# Reading an Acidic Face: A Binder for an ArsR-Family Regulator

One phenylalanine on this target sits in a run of acids, a greasy ring with glutamates on both sides. Anything that docks here has to deal with both characters at once. The target is a transcriptional regulator of the ArsR family, from Euryarchaeota, and the sequence shown may be one domain of it.

Target: MQFFPIHLYILLHLKRANVNYVKMIAKMIELSLELVKTALDDLMKAGLVERDQGSALKRSKAKFKKAFEVRKHHTYYKLSREGDLLVRRIDERWLRENLTVPYDLFKALMKTEDFKSACKEAGFNESEFFEEFLLHRLITPSGKKTKFFKMLTTMLSDRLIDLQ

Starting binder: MKSFEEIKKDVLEFLRSKDNSEESLARKKQIRKDVRDYLGQPISDEDLAEVGSFLDKNYDYVQEHASERAKRLYYGIKMEFKIRKAQ

That ring is the target's Phe129, with Glu128, Glu131 and Glu132 around it. Nearby are the target's Gln2, Phe4 and Thr100, and further along lie Leu35, Thr38 and Asp42. The binder is a small helical protein that meets this face mostly with its fourth helix, helped by the second and third. Both the structures and the binding effects in this talk come out of a computer; nobody has measured them.

Each trial changes the best design so far, which I call the reference. A mutation stays only if the prediction improves.

## Around Glu128 and Leu135

Trial 1 is Leu25→Thr, in the binder's second helix. The binder with this mutation should bind the target less avidly than the reference, on prediction, so Leu25 stays. Leu25 rests against the target's Glu128, and Thr25 still does. Lys29 of the binder even gains a hydrogen bond to the backbone of Ser127. The contacts alone don't explain the loss; perhaps the smaller, more polar threonine simply covers less.

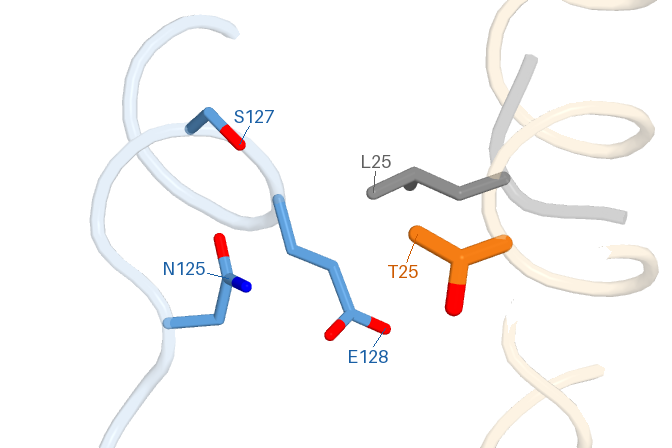
The mutation Leu25→Thr beside the target's Asn125, Ser127 and Glu128, with the old side chain in gray, the new one in orange and the target's residues in blue. Here and below, any dashes link polar atoms that lie close in one sampled model; a bond that most other predictions lack is treated as absent in the text.

Trial 2 combines Ser3→Thr, Arg32→Leu and Glu80→Gln. Introduce all three and what you get is a predicted improvement in binding, and they become part of the reference. Residue 3, in a loop, has no steady contact with the target before or after. Arg32, in helix two, only grazes Glu131 and Leu135, and Leu32 lets go of both. In helix four, Gln80 keeps Glu80's place against Leu135. Lys78 now reaches Gln2, while Ile83 loses Leu135. Removing a negative charge from a binder that faces so many acids may help, but the three mutations can't be separated.

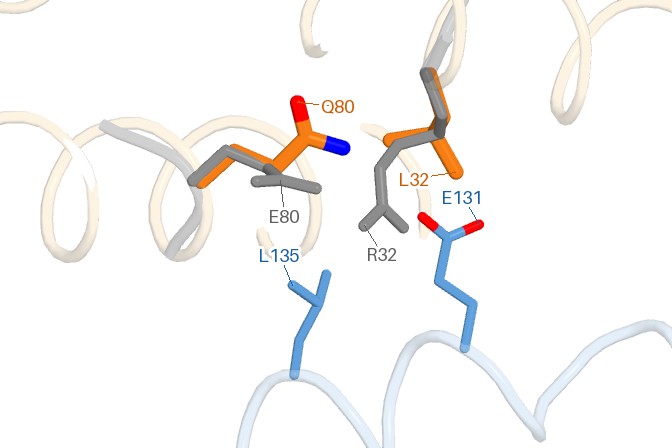
The mutations Glu80→Gln and Arg32→Leu, shown with the target's Glu131 and Leu135.

## Facing Gln2 and Thr100

Trial 3 is Tyr75→Arg, in the fourth helix. The variant's predicted grip on the target is far looser than before, and the reference keeps its tyrosine. Tyr75 lies against the target's Gln2 and Thr100; Arg75 holds only Thr100. The neighbors suffer too: Arg72 drops its hydrogen bond to the backbone of Thr100, and Lys78 loses Gln2. A likely reason is that arginine brings a charge to two uncharged residues and gives up the aromatic ring.

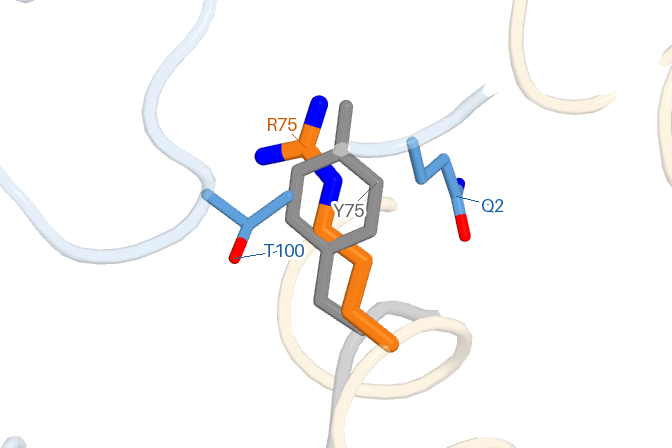
The mutation Tyr75→Arg, shown with the target's Gln2 and Thr100.

## The Corner by Asp42

Trial 4 brings together Arg36→Met, Gln63→Leu and Lys82→Gln. The binder with these mutations should bind far less avidly than the reference, by the model's estimate, and none is kept. In the reference, Arg36 forms a salt bridge with the target's Glu131, Lys82 forms one with Asp42, and Gln63 lightly brushes Gln2. For the variant, the model doesn't settle on a trustworthy arrangement, so its new contacts can't be read. Losing two positively charged partners at once may contribute, but nothing here says which mutation does the damage.

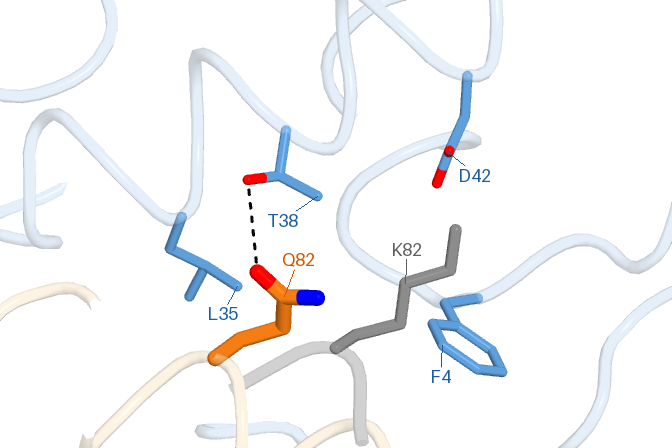
The mutation Lys82→Gln, shown with the target's Phe4, Leu35, Thr38 and Asp42.

Trial 5 returns to the same helix-four position with Lys82→Phe. Introduce it and what you get is a predicted improvement in binding; Phe82 joins the reference. The salt bridge from residue 82 to Asp42 goes, and the new ring settles against the target's Phe4, Ile6, Leu35, Thr38 and Ala39. Lys85 picks up the salt bridge to Asp42 and also touches Thr38, while Ile83 regains Leu135. On the other side of the ledger, Lys28 loses a hydrogen bond to the backbone of Glu128, and Gln80 loses Leu135. The likely gain is a large hydrophobic side chain among mostly hydrophobic neighbors.

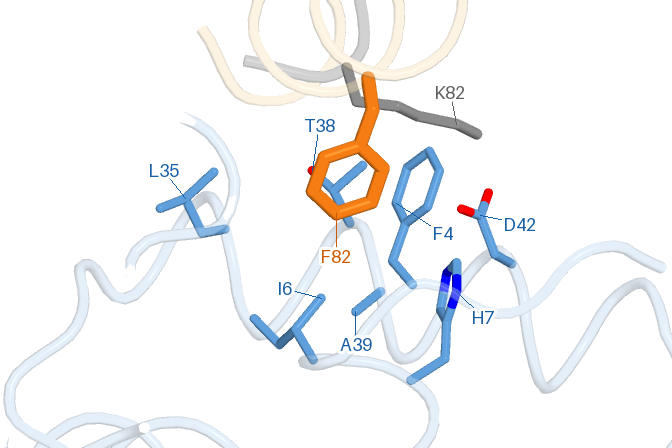
The mutation Lys82→Phe, shown with the target's Phe4, Ile6, His7, Leu35, Thr38, Ala39 and Asp42.

## Opposite Phe129 and Its Acids

Trial 6 is Arg72→Asn, in helix four. The variant's predicted grip on the target is about as tight as before, so the reference stands. Arg72 is busy: a hydrogen bond to the backbone of Thr100, contact with Pro102 and Phe129, and a salt bridge with Glu132. Asn72 keeps Phe129 and makes a hydrogen bond to Glu132. That polar link may make up for much of what the shorter side chain gives away.

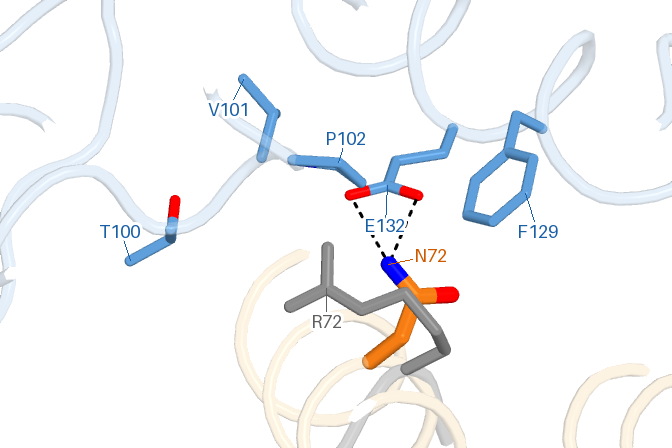
The mutation Arg72→Asn, shown with the target's Thr100, Val101, Pro102, Phe129 and Glu132.

Trial 7 puts a different residue there, Arg72→Ile. The binder with this mutation is expected to bind less avidly than the reference, and Arg72 remains. Ile72 touches plenty: Val101, Pro102, Phe129 and Glu132. Lys28 switches its salt bridge from Glu128 to Glu132 and gains a hydrogen bond to the backbone of Glu128, and Gln80 meets Leu135. Meanwhile Tyr59 loses Gln2 and Lys85 loses Thr38. The probable problem is that isoleucine can offer Glu132 neither a charge nor a hydrogen bond.

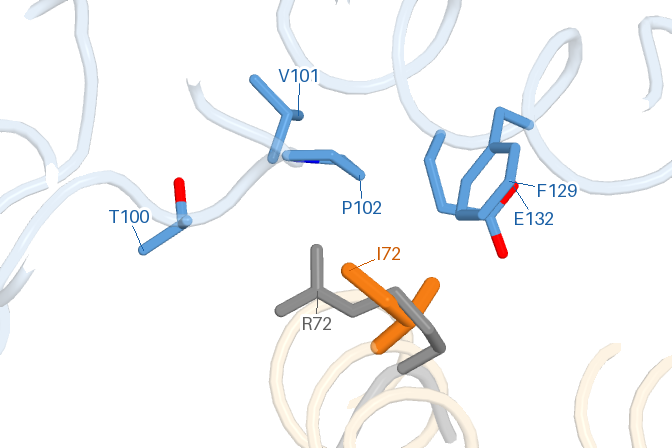
The mutation Arg72→Ile, shown with the target's Thr100, Val101, Pro102, Phe129 and Glu132.

Trial 8 makes three changes along helix four: Arg69→His, Arg72→Thr and Lys85→Thr. Introduce them and what you get is a predicted decline in binding; the reference is unchanged. Arg69's salt bridge with Glu128 fades to a light touch from His69. Thr72 keeps only Phe129. Thr85 gives up the salt bridge to Asp42 and hardly reaches Thr38. Nearby, Ile83 loses Leu135, and Ala86 trades Glu34 for Thr38. Weakening the positive charge opposite several acids is a reasonable suspect, though the shares can't be divided.

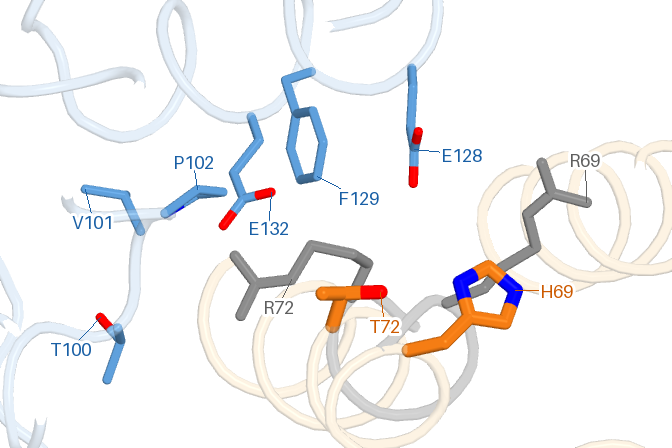
The mutations Arg72→Thr and Arg69→His, shown with the target's Thr100, Val101, Pro102, Glu128, Phe129 and Glu132.

## The Patch Around Phe4 and Leu35

Trial 9 is Phe82→Val. The variant's predicted grip on the target is far looser than before, and Phe82 stays. Of the five target residues the ring touches, Val82 keeps only Phe4. Lys85 also loses Thr38, and Ala86 loses Leu35. Valine is hydrophobic too, so size is the likely shortfall.

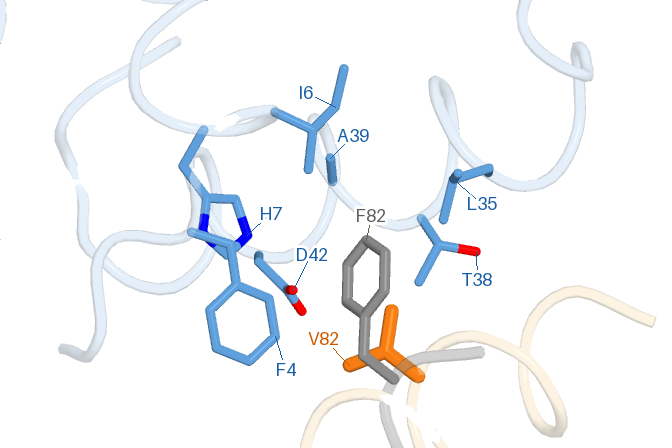
The mutation Phe82→Val, shown with the target's Phe4, Ile6, His7, Leu35, Thr38, Ala39 and Asp42.

## Gln2 Again, and the Acids Beyond

Trial 10 is Tyr59→Asn, in the third helix. The binder with this mutation should bind about as avidly as the reference, on prediction, and the tyrosine is retained. Tyr59 rests on the target's Gln2, while Asn59 scarcely meets it. Lys28 gains a hydrogen bond to the backbone of Glu128, and Arg72 adds contact with Glu132. The tyrosine's single contact seems to carry little weight.

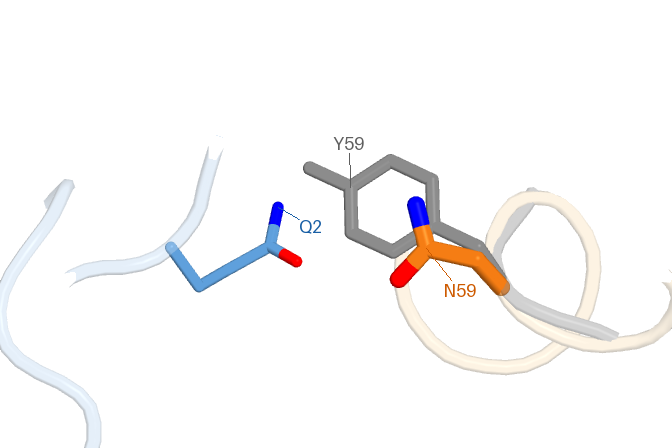
The mutation Tyr59→Asn, shown with the target's Gln2.

Trial 11 joins Leu25→Asp, Arg72→His and Tyr75→Met. Introduce them and what you get is a large predicted decline in binding, and all three are dropped. Asp25 places a negative charge near the target's Glu128. His72 keeps Pro102 and Phe129 but loses the Thr100 backbone and the salt bridge with Glu132. Met75 still touches both Gln2 and Thr100. Repulsion between Asp25 and Glu128 probably contributes, but the mutations arrive together and the blame stays shared.

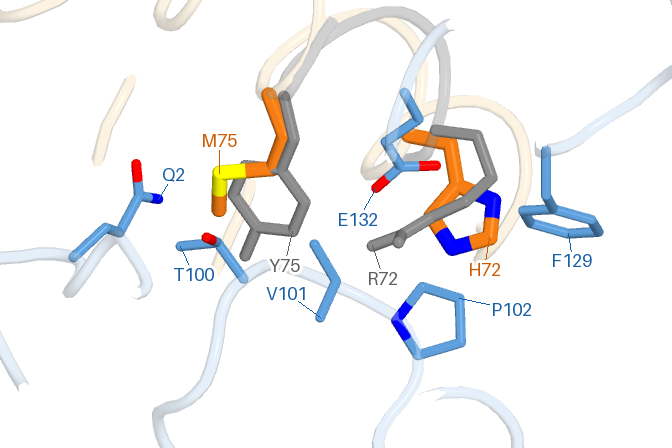
The mutations Arg72→His and Tyr75→Met, shown with the target's Gln2, Thr100, Val101, Pro102, Phe129 and Glu132.

## From Phe4 to Thr38

Trial 12 is Phe82→Leu. The variant's predicted grip on the target is neither clearly tighter nor clearly looser, so the reference keeps phenylalanine. Leu82 touches Phe4 and Thr38 but not Ile6, Leu35 or Ala39. Lys28 and Arg36 lose their salt bridges with Glu128 and Glu131, while Lys29 gains a hydrogen bond to the backbone of Ser127 and Gln80 meets Leu135. Leucine is larger than valine, and that may be enough to hold this spot.

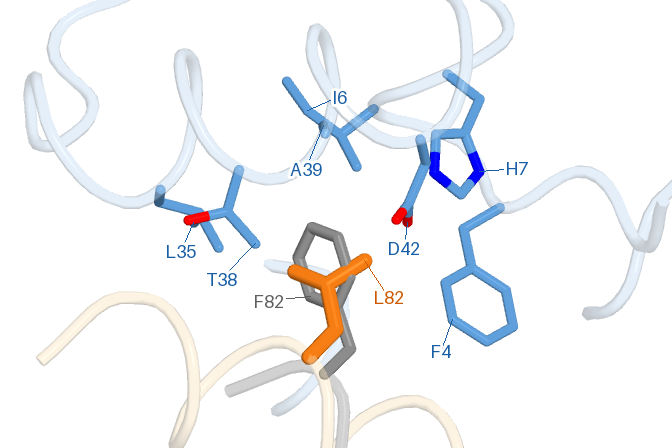
The mutation Phe82→Leu, shown with the target's Phe4, Ile6, His7, Leu35, Thr38, Ala39 and Asp42.

Trial 13 combines Tyr75→Asn, Lys78→Leu and Ala86→Tyr, all in helix four. The binder carrying them is predicted to bind far less avidly than the reference, which doesn't change. Asn75 makes a hydrogen bond to the backbone of Thr100 but loses Gln2. Leu78 keeps Phe4 and adds Gln2. Tyr86 leaves Glu34 and Leu35 for Thr38, as Lys85 loses Thr38 and Ile83 loses Leu135. Lys28 and Arg72 gain contacts at Glu128 and Glu132, evidently not enough. Losing the aromatic ring at 75 may matter, but this trial can't isolate it.

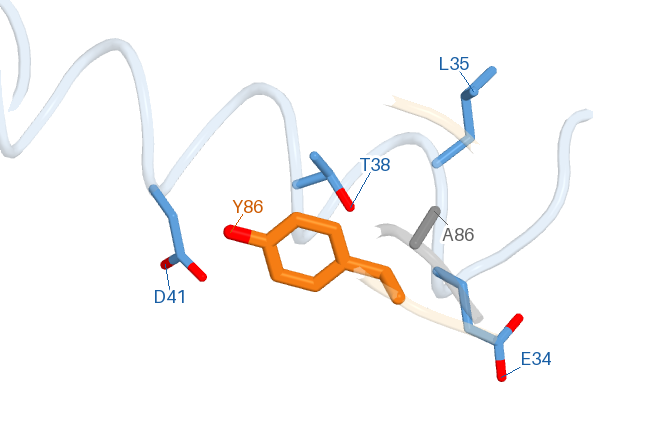
The mutation Ala86→Tyr, shown with the target's Glu34, Leu35, Thr38 and Asp41.

Trial 14 is Ala86→Gly, near the end of the same helix. Introduce it and what you get is no clear shift in predicted binding; alanine stays. Ala86 sits against Glu34 and Leu35, whereas Gly86 only skims Glu34 and Thr38, and Ile83 loses Leu135. Alanine is already small, so there is probably little to lose.

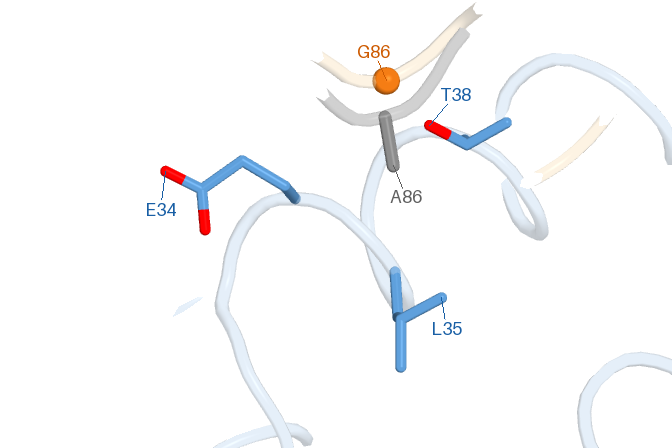
The mutation Ala86→Gly, shown with the target's Glu34, Leu35 and Thr38.

## Between Thr100 and Glu131

Trial 15 brings Tyr59→Phe, Arg69→Glu and Tyr75→Ile. The variant's predicted grip on the target is looser than before, and the reference holds. Phe59 still rests on Gln2. Glu69 swaps a salt bridge with the target's Glu128 for a like charge beside it. Ile75 keeps Thr100 but loses Gln2, which Tyr74 now touches. Arg72 turns to Glu128 and leaves the Thr100 backbone, while Leu25 and Lys28 lose their Glu128 contacts. The reversed charge at 69 is a likely contributor, not a proven sole cause.

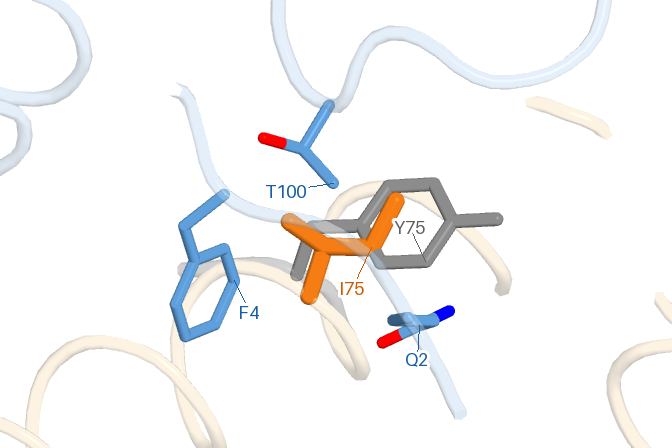
The mutation Tyr75→Ile, shown with the target's Gln2, Phe4 and Thr100.

Trial 16 is Arg36→Lys, in helix two. The binder with this mutation should bind about as avidly as the reference, by prediction, and Arg36 is kept. Arg36 has a salt bridge with the target's Glu131; Lys36 has no steady contact, though Arg72 adds some with Glu132. That one salt bridge seems to add little, perhaps because the positive charge itself remains.

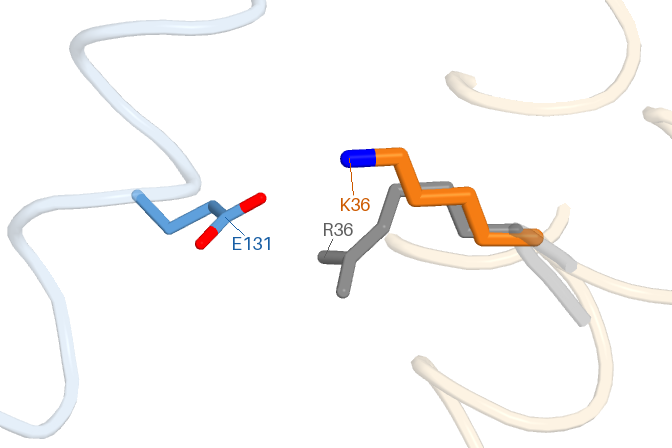
The mutation Arg36→Lys, shown with the target's Glu131.

## The Finished Design

The best design is therefore the reference from trial 5: the start plus Ser3→Thr, Arg32→Leu, Glu80→Gln and Lys82→Phe. It is predicted to bind far better than the starting binder.

Final binder: MKTFEEIKKDVLEFLRSKDNSEESLARKKQILKDVRDYLGQPISDEDLAEVGSFLDKNYDYVQEHASERAKRLYYGIKMQFFIRKAQ

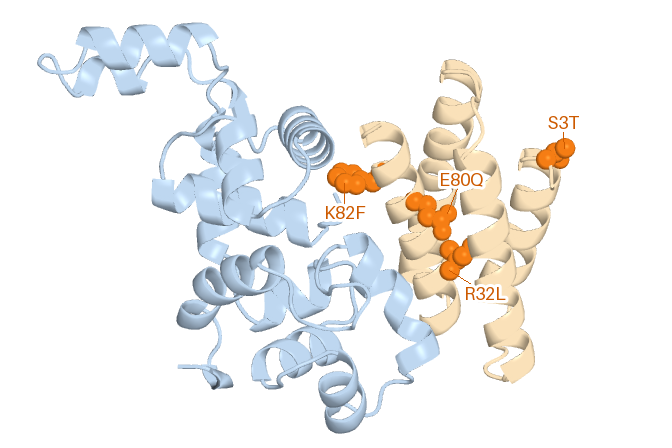
The whole final complex, with the target in pale blue, the binder in pale orange and the side chains that differ from the start as orange spheres.

## What This Target Wants from a Binder

The predictions favor a hydrophobic side chain with real bulk at binder position 82, facing the target's Phe4 and Thr38. Phenylalanine improves on lysine, leucine does about as well as phenylalanine, and valine falls far short.

At position 75, they favor tyrosine against Gln2 and Thr100. Arginine alone is costly; methionine, asparagine and isoleucine appear only in losing combinations, so their own effects stay uncertain.

At position 72, opposite Phe129 and Glu132, they favor a side chain that can answer the acid: arginine or asparagine, not isoleucine. Threonine and histidine also sit in weaker designs, but never alone. At position 25, leucine is preferred to threonine.

Positive charge at 69 and 85 makes sense facing Glu128 and Asp42, though the evidence comes from combined mutations. Acids at 25 or 69, close to Glu128, are best avoided, with the same caution. Positions 36, 59 and 86 look forgiving of the single changes tried: lysine, asparagine and glycine. A bulky tyrosine at 86 remains a doubtful choice, seen only in a poor combination.

In short, the predictions favor filling the greasy patch, keeping the tyrosine by Gln2, and meeting the acids with positive or hydrogen-bonding side chains.